An aspartate on a helix, with an oily patch of leucines and an isoleucine beside it, was the most distinctive residue of this site on large ribosomal subunit protein bL28. The binder was an antibody Fv, numbered here sequentially along each chain. All structures and verdicts on binding were computed, and none was checked by experiment.

Target sequence: MSRVCDITGQGKSFGNKVSHSNRKTKRTYLVNLHNVTLLSDILNRKFKFKVSSRTLRTIDYKGGFDLYLLNTSSRKLTDKAQKIKKLVKNAVAKGVKVSL

Starting design: VH: EVQLVESGGGLVQPGGSLRLSCAASGFKIGYRSMNWVRQAPGKGLEWVGEIRSKLRGSTTHYAESVKGRFTISRDDSKNSLYLQMNSLKTEDTAVYYCAREDSQGFRAPKGLNSRNPWGQGTTVTVSS VL: DIVMTQTPLSLSVTPGQPASISCKSSQSLLSSNGFTYLNWVLQKPGQSPQRLIYEVSNRASGVPDRFSGSGSGTDFTLKISRVEAEDVGVYYCMQSLGPPTFGQGTKLEIK

The two are predicted to dock like this:
């Protein structure tokens, strides 16, 4: 449970497949999770998550949590992150200014 | 890897103009609020102004000491921040730094999004 | 403008001893989003400023754990549990709730 990224689910390198035709390793699927607090300016809230290094770099590159959620396909997000994305999208649709 | 490099400093007479540049790499400059901060010789740090991220409308704000004389702009295609300084005074003599706002609230661990958000500075001397 | 007041303005510390710097703001730095926008910046001799502490108590990358920040509202403290020679420089508190402003700086020296 605690070994996957709360935002993207990264770190599920084992698990659901009982048989593999390719036994070449997934050992390179390393998970380095960090306890972080992410700020949503649009929601005026902060959230505590365990987030992979890869996801944190992407959030930083995309300009923060709000823009990351808005510009990331829902299928790449966990249920937790999808719920927050929906809140952000709804707030934008209700006229909460992204600029302010 | 986040880097900020200031340039364009030099010697200029009072009443003159100068344009400083800050080249950013490792992030998209329009996605973050950016600041200019200066330090007069032997003095402390003084905020000069900001340009906010695109998300915040790219609005600009200035310290009272520079309002009407300085203009901050950003060129997203060049990933660069600019400070246009007009009607320069001897009191504007300082090292000028650009700095990225770290408004994400990350409690980032070692090595992630924790890079120093300040450039190395460029020196402006206003002297007759 | 939010005024930031540091005390002391100068410290001379024997290596291995603790140091403490106080910073007071003219108004609360707590935002409605739950963040307190108080930061500490270190400028070592001959270098550009570097971020030390953000949001009161969070160390920036590469900052040793002997540095700690604390406080709330208008009163904040930076502590160094055991000062080392590399800690010399000027320490600034800075608020980023409104247009950023800095304290006067505290010069730390080794005696």
């Amino acid at each position: 449970m605690s070994r996957v990224c709360d935002i993207t689910g990264q770190g599920k390198s084992f698990g659901n497949k009982v048989s593999h035709s390719n036994r070449k390793t997934k050992r390179t699927y390393l998970v380095n999770l960090h306890n972080v607090t992410l700020l949503s300016d649009i929601l005026n809230r902060k959230f505590k998550f365990k987030v992979s290094s890869r996801t944190l770099r992407t959030i930083d590159y995309k300009g923060g949590f709000d823009l990351y959620l808005l510009n990331t396909s829902s299928r790449k997000l966990t249920d937790k992150a999808q719920k927050i994305k929906k809140l952000v999208k709804n707030a934008v649709a209700k006229g909460v200014k992204v600029s302010l | 890897e986040v880097q900020l490099v200031e340039s364009g400093g030099g010697l200029v007479q009072p009443g003159g103009s100068l344009r400083l540049s800050c080249a950013a790499s490792g992030f998209k400059i329009g996605y973050r609020s950016m600041n200019w901060v200066r330090q007069a010789p032997g003095k402390g740090l003084e905020w000069v102004g900001e340009i906010r991220s695109k998300l915040r409308g790219s609005t600009t704000h200035y310290a009272e000491s520079v309002k009407g004389r300085f203009t901050i702009s950003r060129d997203d295609s060049k990933n660069s921040l600019y400070l246009q300084m007009n009607s320069l005074k001897t009191e504007d003599t300082a090292v000028y730094y650009c700095a990225r706002e770290d408004s994400q609230g990350f409690r980032a661990p070692k090595g992630l999004n924790s890079r120093n958000p300040w450039g190395q500075g460029t020196t402006v001397t206003v002297s007759s | 403008d939010i005024v930031m007041t540091q005390t002391p303005l100068s410290l001379s510390v024997t290596p291995g001893q603790p140091a403490s710097i106080s910073c007071k703001s003219s108004q609360s730095l707590l935002s409605s989003n739950g963040f307190t926008y108080l930061n500490w910046v270190l400028q070592k001799p001959g270098q550009s400023p570097q971020r030390l502490i953000y949001e009161v108590s969070n160390r920036a990358s590469g900052v040793p754990d002997r540095f700690s920040g604390s406080g709330s509202g208008t009163d904040f403290t930076l502590k160094i549990s055991r000062v080392e020679a590399e800690d010399v420089g000027v320490y600034y508190c800075m608020q980023s709730l409104g247009p950023p402003t800095f304290g006067q700086g505290t010069k730390l020296e080794i005696k």

At the start, that target aspartate, Asp60, formed a salt bridge with heavy-chain Arg32. Heavy-chain Phe106 covered the target's oily patch of Leu38, Leu56 and Ile59, while the light-chain loop CDR-L1 lay against target strand residues Leu39 and Asn44.

The first variant put aspartate in place of heavy-chain Asn113 and tyrosine in place of light-chain Gly34, and the predicted outcome was a loss of binding. Asn113, in CDR-H3, had only grazed target Asp60, as Gly34, in CDR-L1, had grazed target Lys46. The variant could not be placed reliably on the target. Repulsion between aspartates or crowding by the tyrosine was plausible, but neither could be singled out.

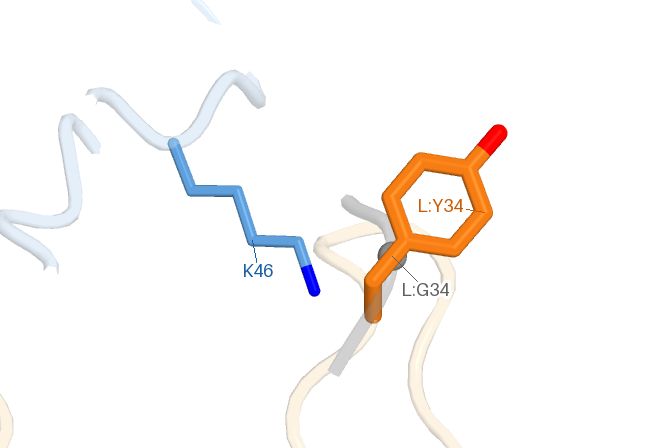
Tyrosine in place of light-chain Gly34 near target Lys46, with the old residue gray, the new one orange and the target blue. Each close-up shows one of several predicted models, with close polar atoms joined by dashes; the discussion ignores those that don't recur across predictions.

With proline in place of heavy-chain Phe106 and phenylalanine in place of heavy-chain Leu112, no effect on affinity was expected. Within CDR-H3, the proline kept target Leu38 and Leu56 but fell short of Ile59. The new phenylalanine kept target Arg57 and exchanged His34 and Ser53 for Leu56. Both positions stayed nonpolar, and the substitutions may have been harmless or may have offset each other. The starting design remained the running best.

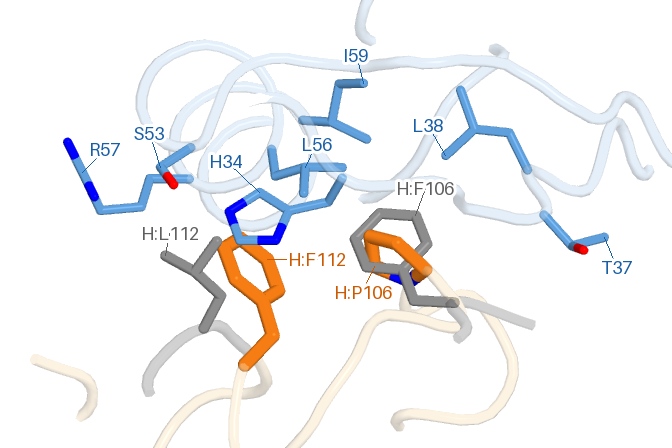
Proline in place of heavy-chain Phe106 and phenylalanine in place of heavy-chain Leu112, with target His34, Leu38, Leu56, Arg57 and Ile59.

A variant with lysine in place of heavy-chain Asp102 and tryptophan in place of light-chain Phe35 was expected to bind more tightly than the running best. Position 102, in CDR-H3, had no lasting contact with the target in either form. In CDR-L1, the broader tryptophan ring kept target Leu39 and also reached Lys46. Elsewhere, heavy-chain Arg107 settled against target Thr37, and heavy-chain Phe106 lost target Ile59. The credit could not be divided here, and both substitutions were carried forward.

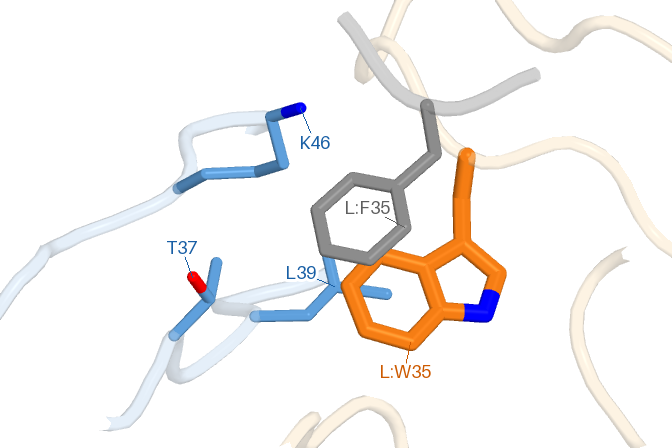
Tryptophan in place of light-chain Phe35, with target Thr37, Leu39 and Lys46.

Isoleucine in place of heavy-chain Phe106 gave what was modelled as an improved binder. The ring had rested on target Leu38, Leu56 and Asp60, whereas isoleucine met Leu38, Ile59 and Asp60. A branched aliphatic side chain probably fitted better between the target's strand and helix, enough to outweigh a lost hydrogen bond from heavy-chain Arg32 to the backbone of target Asp60. This became the running best.

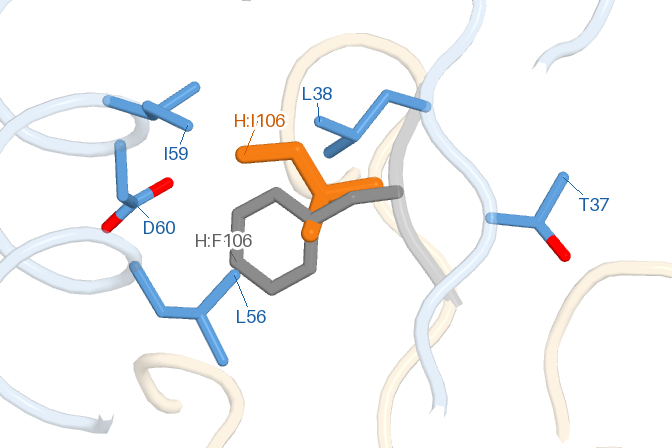
Isoleucine in place of heavy-chain Phe106, with target Leu38, Leu56, Ile59 and Asp60.

Lysine in place of light-chain Tyr37 was predicted to leave the antibody far less able to bind. The tyrosine had merely brushed target Leu39, and the lysine found no stable partner. However, light-chain Ser32 lost its hydrogen bond to target Asn44, and light-chain Asn33 lost its packing there. The aromatic ring may therefore have been bracing CDR-L1 for its neighbours. Tyrosine was kept.

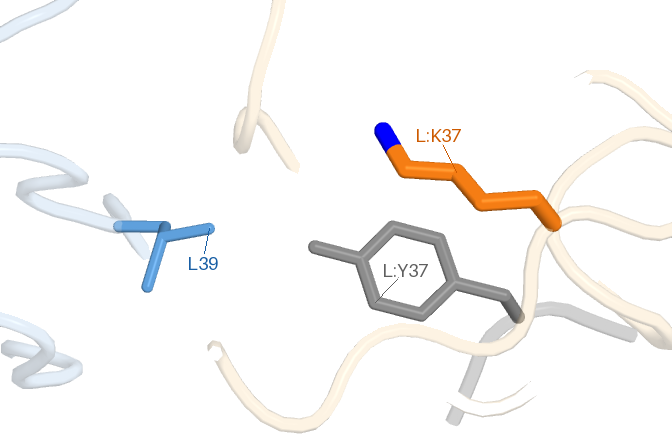
Lysine in place of light-chain Tyr37, with target Leu39.

The computed outcome of asparagine in place of heavy-chain Ile106 was a large loss of binding. Isoleucine's packing against target Leu38, Ile59 and Asp60 vanished, presumably because a polar amide was a poor match for a largely oily surface. Hydrogen bonds from heavy-chain Arg107 to target Thr37 and from heavy-chain Ser114 to target Asp60 also disappeared. New polar links from heavy-chain Arg32 and Arg100 to that aspartate did not compensate, so isoleucine stayed.

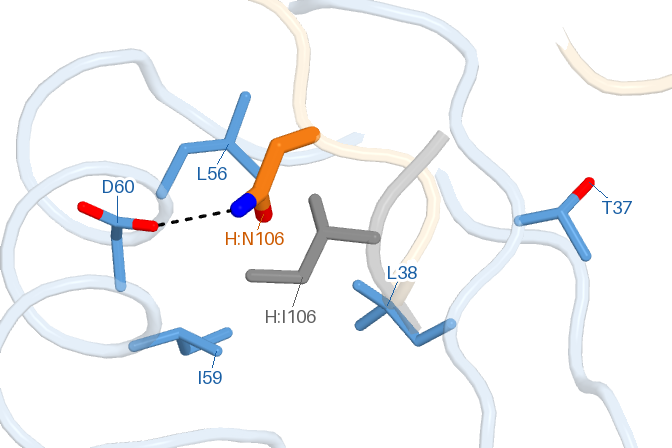
Asparagine in place of heavy-chain Ile106, with target Thr37, Leu38, Ile59 and Asp60.

For tyrosine in place of heavy-chain Ala108 together with alanine in place of heavy-chain Pro109, the predicted effect on affinity was strongly detrimental. Ala108 had sat against target Val36, but the tyrosine only skimmed Val36 and Leu56. Position 109 shifted from target His34 to Asn35, and heavy-chain Ser114 lost its hydrogen bond to target Asp60. Added bulk, the loss of proline's rigidity or both may have reshaped CDR-H3. Neither substitution was retained.

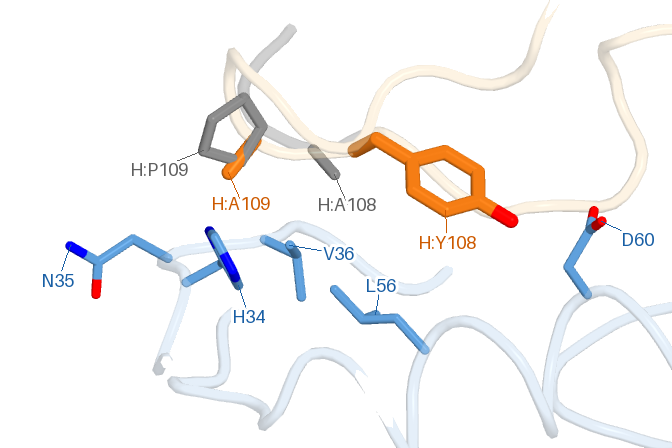
Tyrosine in place of heavy-chain Ala108 and alanine in place of heavy-chain Pro109, with target His34, Asn35, Val36, Leu56 and Asp60.

With histidine in place of heavy-chain Ala108 and lysine in place of heavy-chain Ser114, the antibody was expected to bind more weakly than the running best. Histidine leaned on target Leu56 instead of Val36, and lysine traded serine's hydrogen bond to target Asp60 for glancing contact with Arg57 and Asp60. A positive charge might seem suited to the aspartate, but the nearby arginine may have opposed it. Gains elsewhere, including a hydrogen bond from heavy-chain Gln104 to the backbone of target Asp60, were not enough, and the pair was dropped.

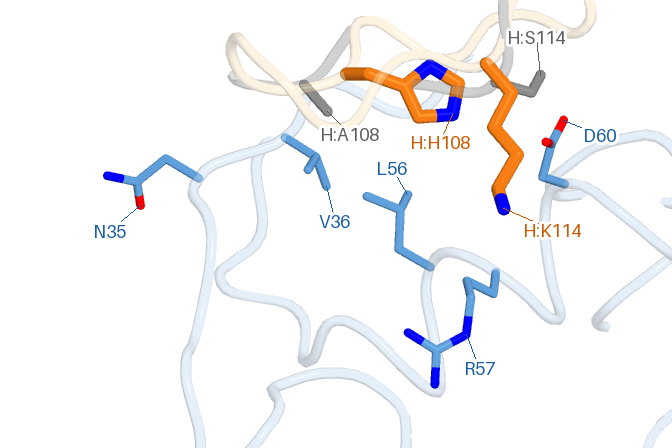
Histidine in place of heavy-chain Ala108 and lysine in place of heavy-chain Ser114, with target Val36, Leu56, Arg57 and Asp60.

The variant with methionine in place of heavy-chain Gly105 behaved in the prediction as a severely compromised binder. Glycine had paired backbone to backbone with target Leu39. Methionine instead lay against target Leu38, Leu56, Ile59 and Asp60, displacing heavy-chain Ile106. The backbones of heavy-chain Gln104 and Ile106 now paired with target Leu39 and Thr37, respectively. CDR-H3 had apparently slipped by one residue along the strand, into a poorer arrangement even though the oily patch was covered. Glycine was retained.

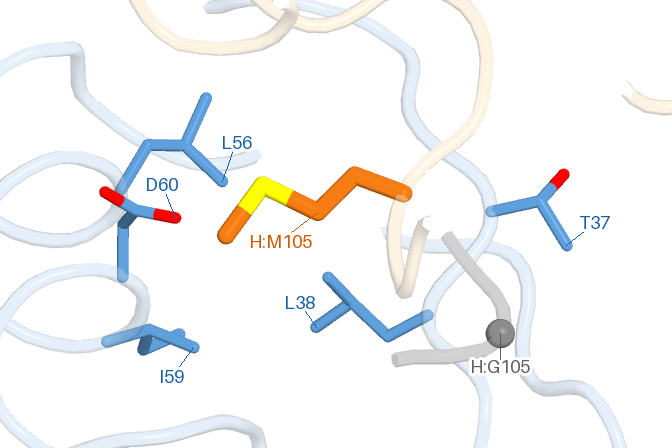
Methionine in place of heavy-chain Gly105, with the old binder laid onto the new pose beside target Thr37, Leu38, Leu56, Ile59 and Asp60.

Asparagine in place of heavy-chain Gln104 was predicted to leave the antibody better able to bind. In CDR-H3, glutamine had rested against the target's loop residue Gly63, while asparagine formed a hydrogen bond to target Asp60. Shortening the side chain by one methylene probably placed the amide at a better distance from the aspartate. This variant became the running best.

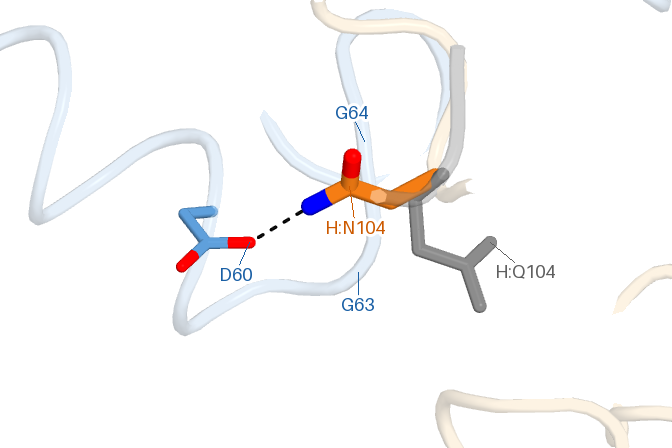
Asparagine in place of heavy-chain Gln104, with target Asp60, Gly63 and Gly64.

The modelled outcome of leucine in place of heavy-chain Arg52 was no real change in binding. The CDR-H2 arginine had touched Leu100 at the target's C-terminus, and leucine made no persistent contact. That packing apparently contributed little, and the running best stood.

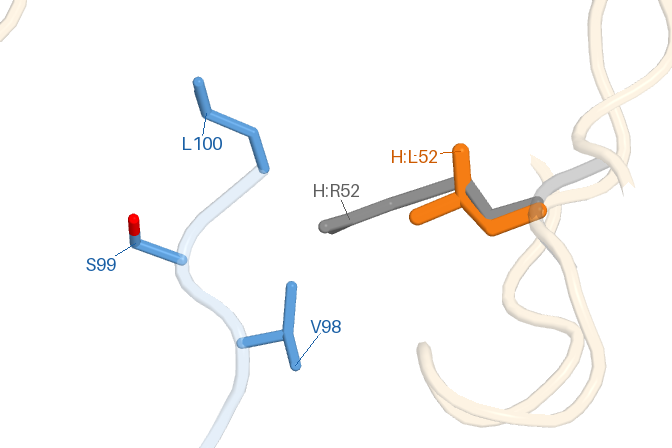
Leucine in place of heavy-chain Arg52, with target Val98, Ser99 and Leu100.

From asparagine in place of heavy-chain Tyr31, no effect on affinity was expected. This CDR-H1 position moved from target Lys62 to Leu67, while heavy-chain Asn104 picked up target Gly63 and Gly64. The exchange seemed roughly even, and tyrosine stayed.

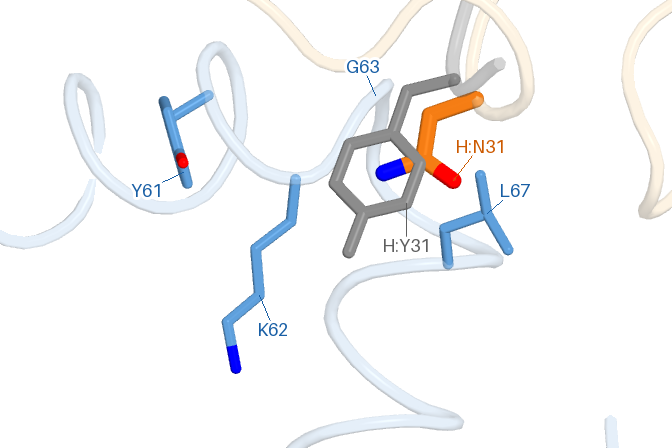
Asparagine in place of heavy-chain Tyr31, with target Lys62, Gly63 and Leu67.

A variant with valine in place of heavy-chain Ile106 was expected to bind more weakly than the running best. By now isoleucine spanned target Leu38, Leu56, Ile59 and Asp60, but valine reached only Leu38. The salt bridge from heavy-chain Arg32 to target Asp60 was also lost. Although similarly branched and nonpolar, valine was probably too short to bridge strand and helix, and it was discarded.

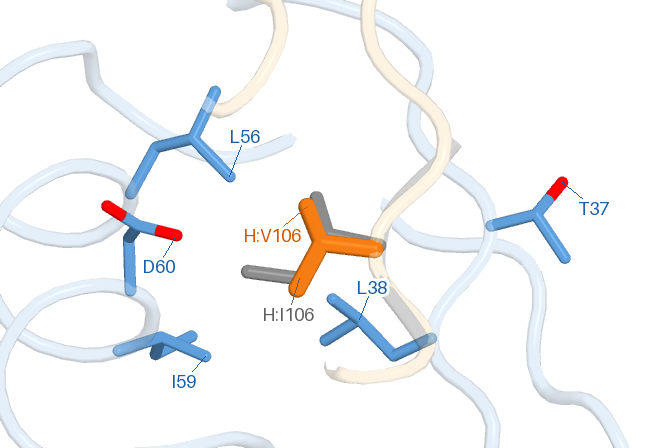
Valine in place of heavy-chain Ile106, with target Leu38, Leu56, Ile59 and Asp60.

Arginine in place of heavy-chain Pro109 produced what was modelled as a compromised binder. Both residues made only faint contact with target Asn35, so the contacts did not explain the result. A role for proline in stiffening CDR-H3 would fit both this variant and the earlier one carrying alanine here. Proline remained.

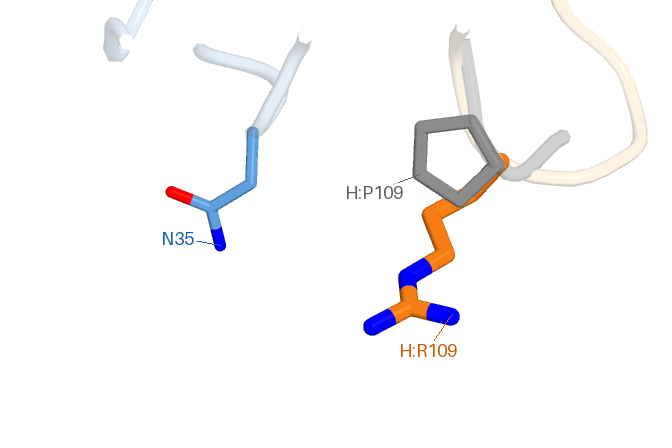
Arginine in place of heavy-chain Pro109, with target Asn35.

Phenylalanine in place of light-chain Trp35, a return to the starting residue, was predicted to leave the antibody less able to bind. Tryptophan had lain on target Leu39, while phenylalanine touched Thr37 and Lys46 as well, so local contacts alone did not explain the loss. However, heavy-chain Ile106 lost target Leu56 and light-chain Asn33 lost target Asn44, suggesting that the larger ring helped seat both loops. This reversal showed that tryptophan mattered in its own right, and it was kept.

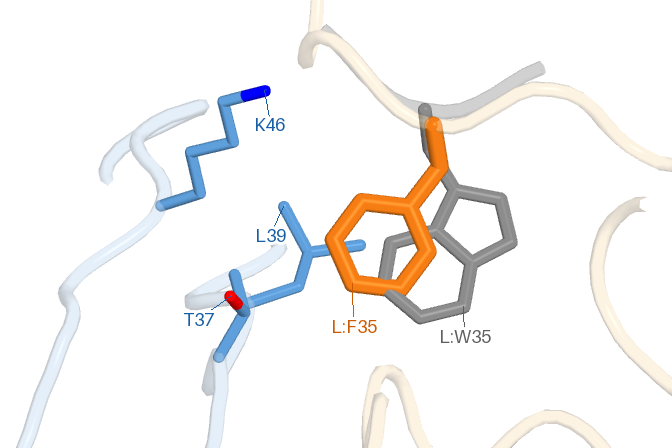
Phenylalanine in place of light-chain Trp35, with target Thr37, Leu39 and Lys46.

The overall best design carried heavy-chain Lys102, Asn104 and Ile106 with light-chain Trp35. It was predicted to bind far better than the starting design, although confidence in its interface was only moderate.

Final design: VH: EVQLVESGGGLVQPGGSLRLSCAASGFKIGYRSMNWVRQAPGKGLEWVGEIRSKLRGSTTHYAESVKGRFTISRDDSKNSLYLQMNSLKTEDTAVYYCAREKSNGIRAPKGLNSRNPWGQGTTVTVSS VL: DIVMTQTPLSLSVTPGQPASISCKSSQSLLSSNGWTYLNWVLQKPGQSPQRLIYEVSNRASGVPDRFSGSGSGTDFTLKISRVEAEDVGVYYCMQSLGPPTFGQGTKLEIK

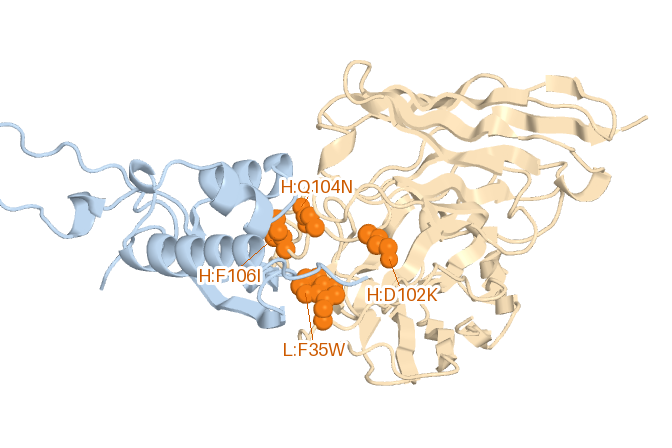
The whole final complex, with the target pale blue, the binder pale orange and the side chains that differ from the start as orange spheres.

For this target, the predictions favored a nonpolar side chain at heavy-chain position 106, best of all isoleucine, spanning target Leu38, Leu56 and Ile59. They favored polar partners around target Asp60, supplied by heavy-chain Arg32, Asn104 and Ser114, and backbone pairing of heavy-chain Gly105 and Arg107 with target Leu39 and Thr37. Light-chain position 35 did best with tryptophan over target Leu39, with light-chain Tyr37 apparently supporting the loop. Heavy-chain positions 31 and 52 tolerated the changes tried, and heavy-chain Lys102 was never tested alone. The predictions argued against a polar side chain or the shorter valine at heavy-chain 106, bulk at heavy-chain 105, lysine at light-chain 37 and replacement of heavy-chain Pro109. Large rings at heavy-chain 108 also looked unpromising, though they were tried only alongside other substitutions.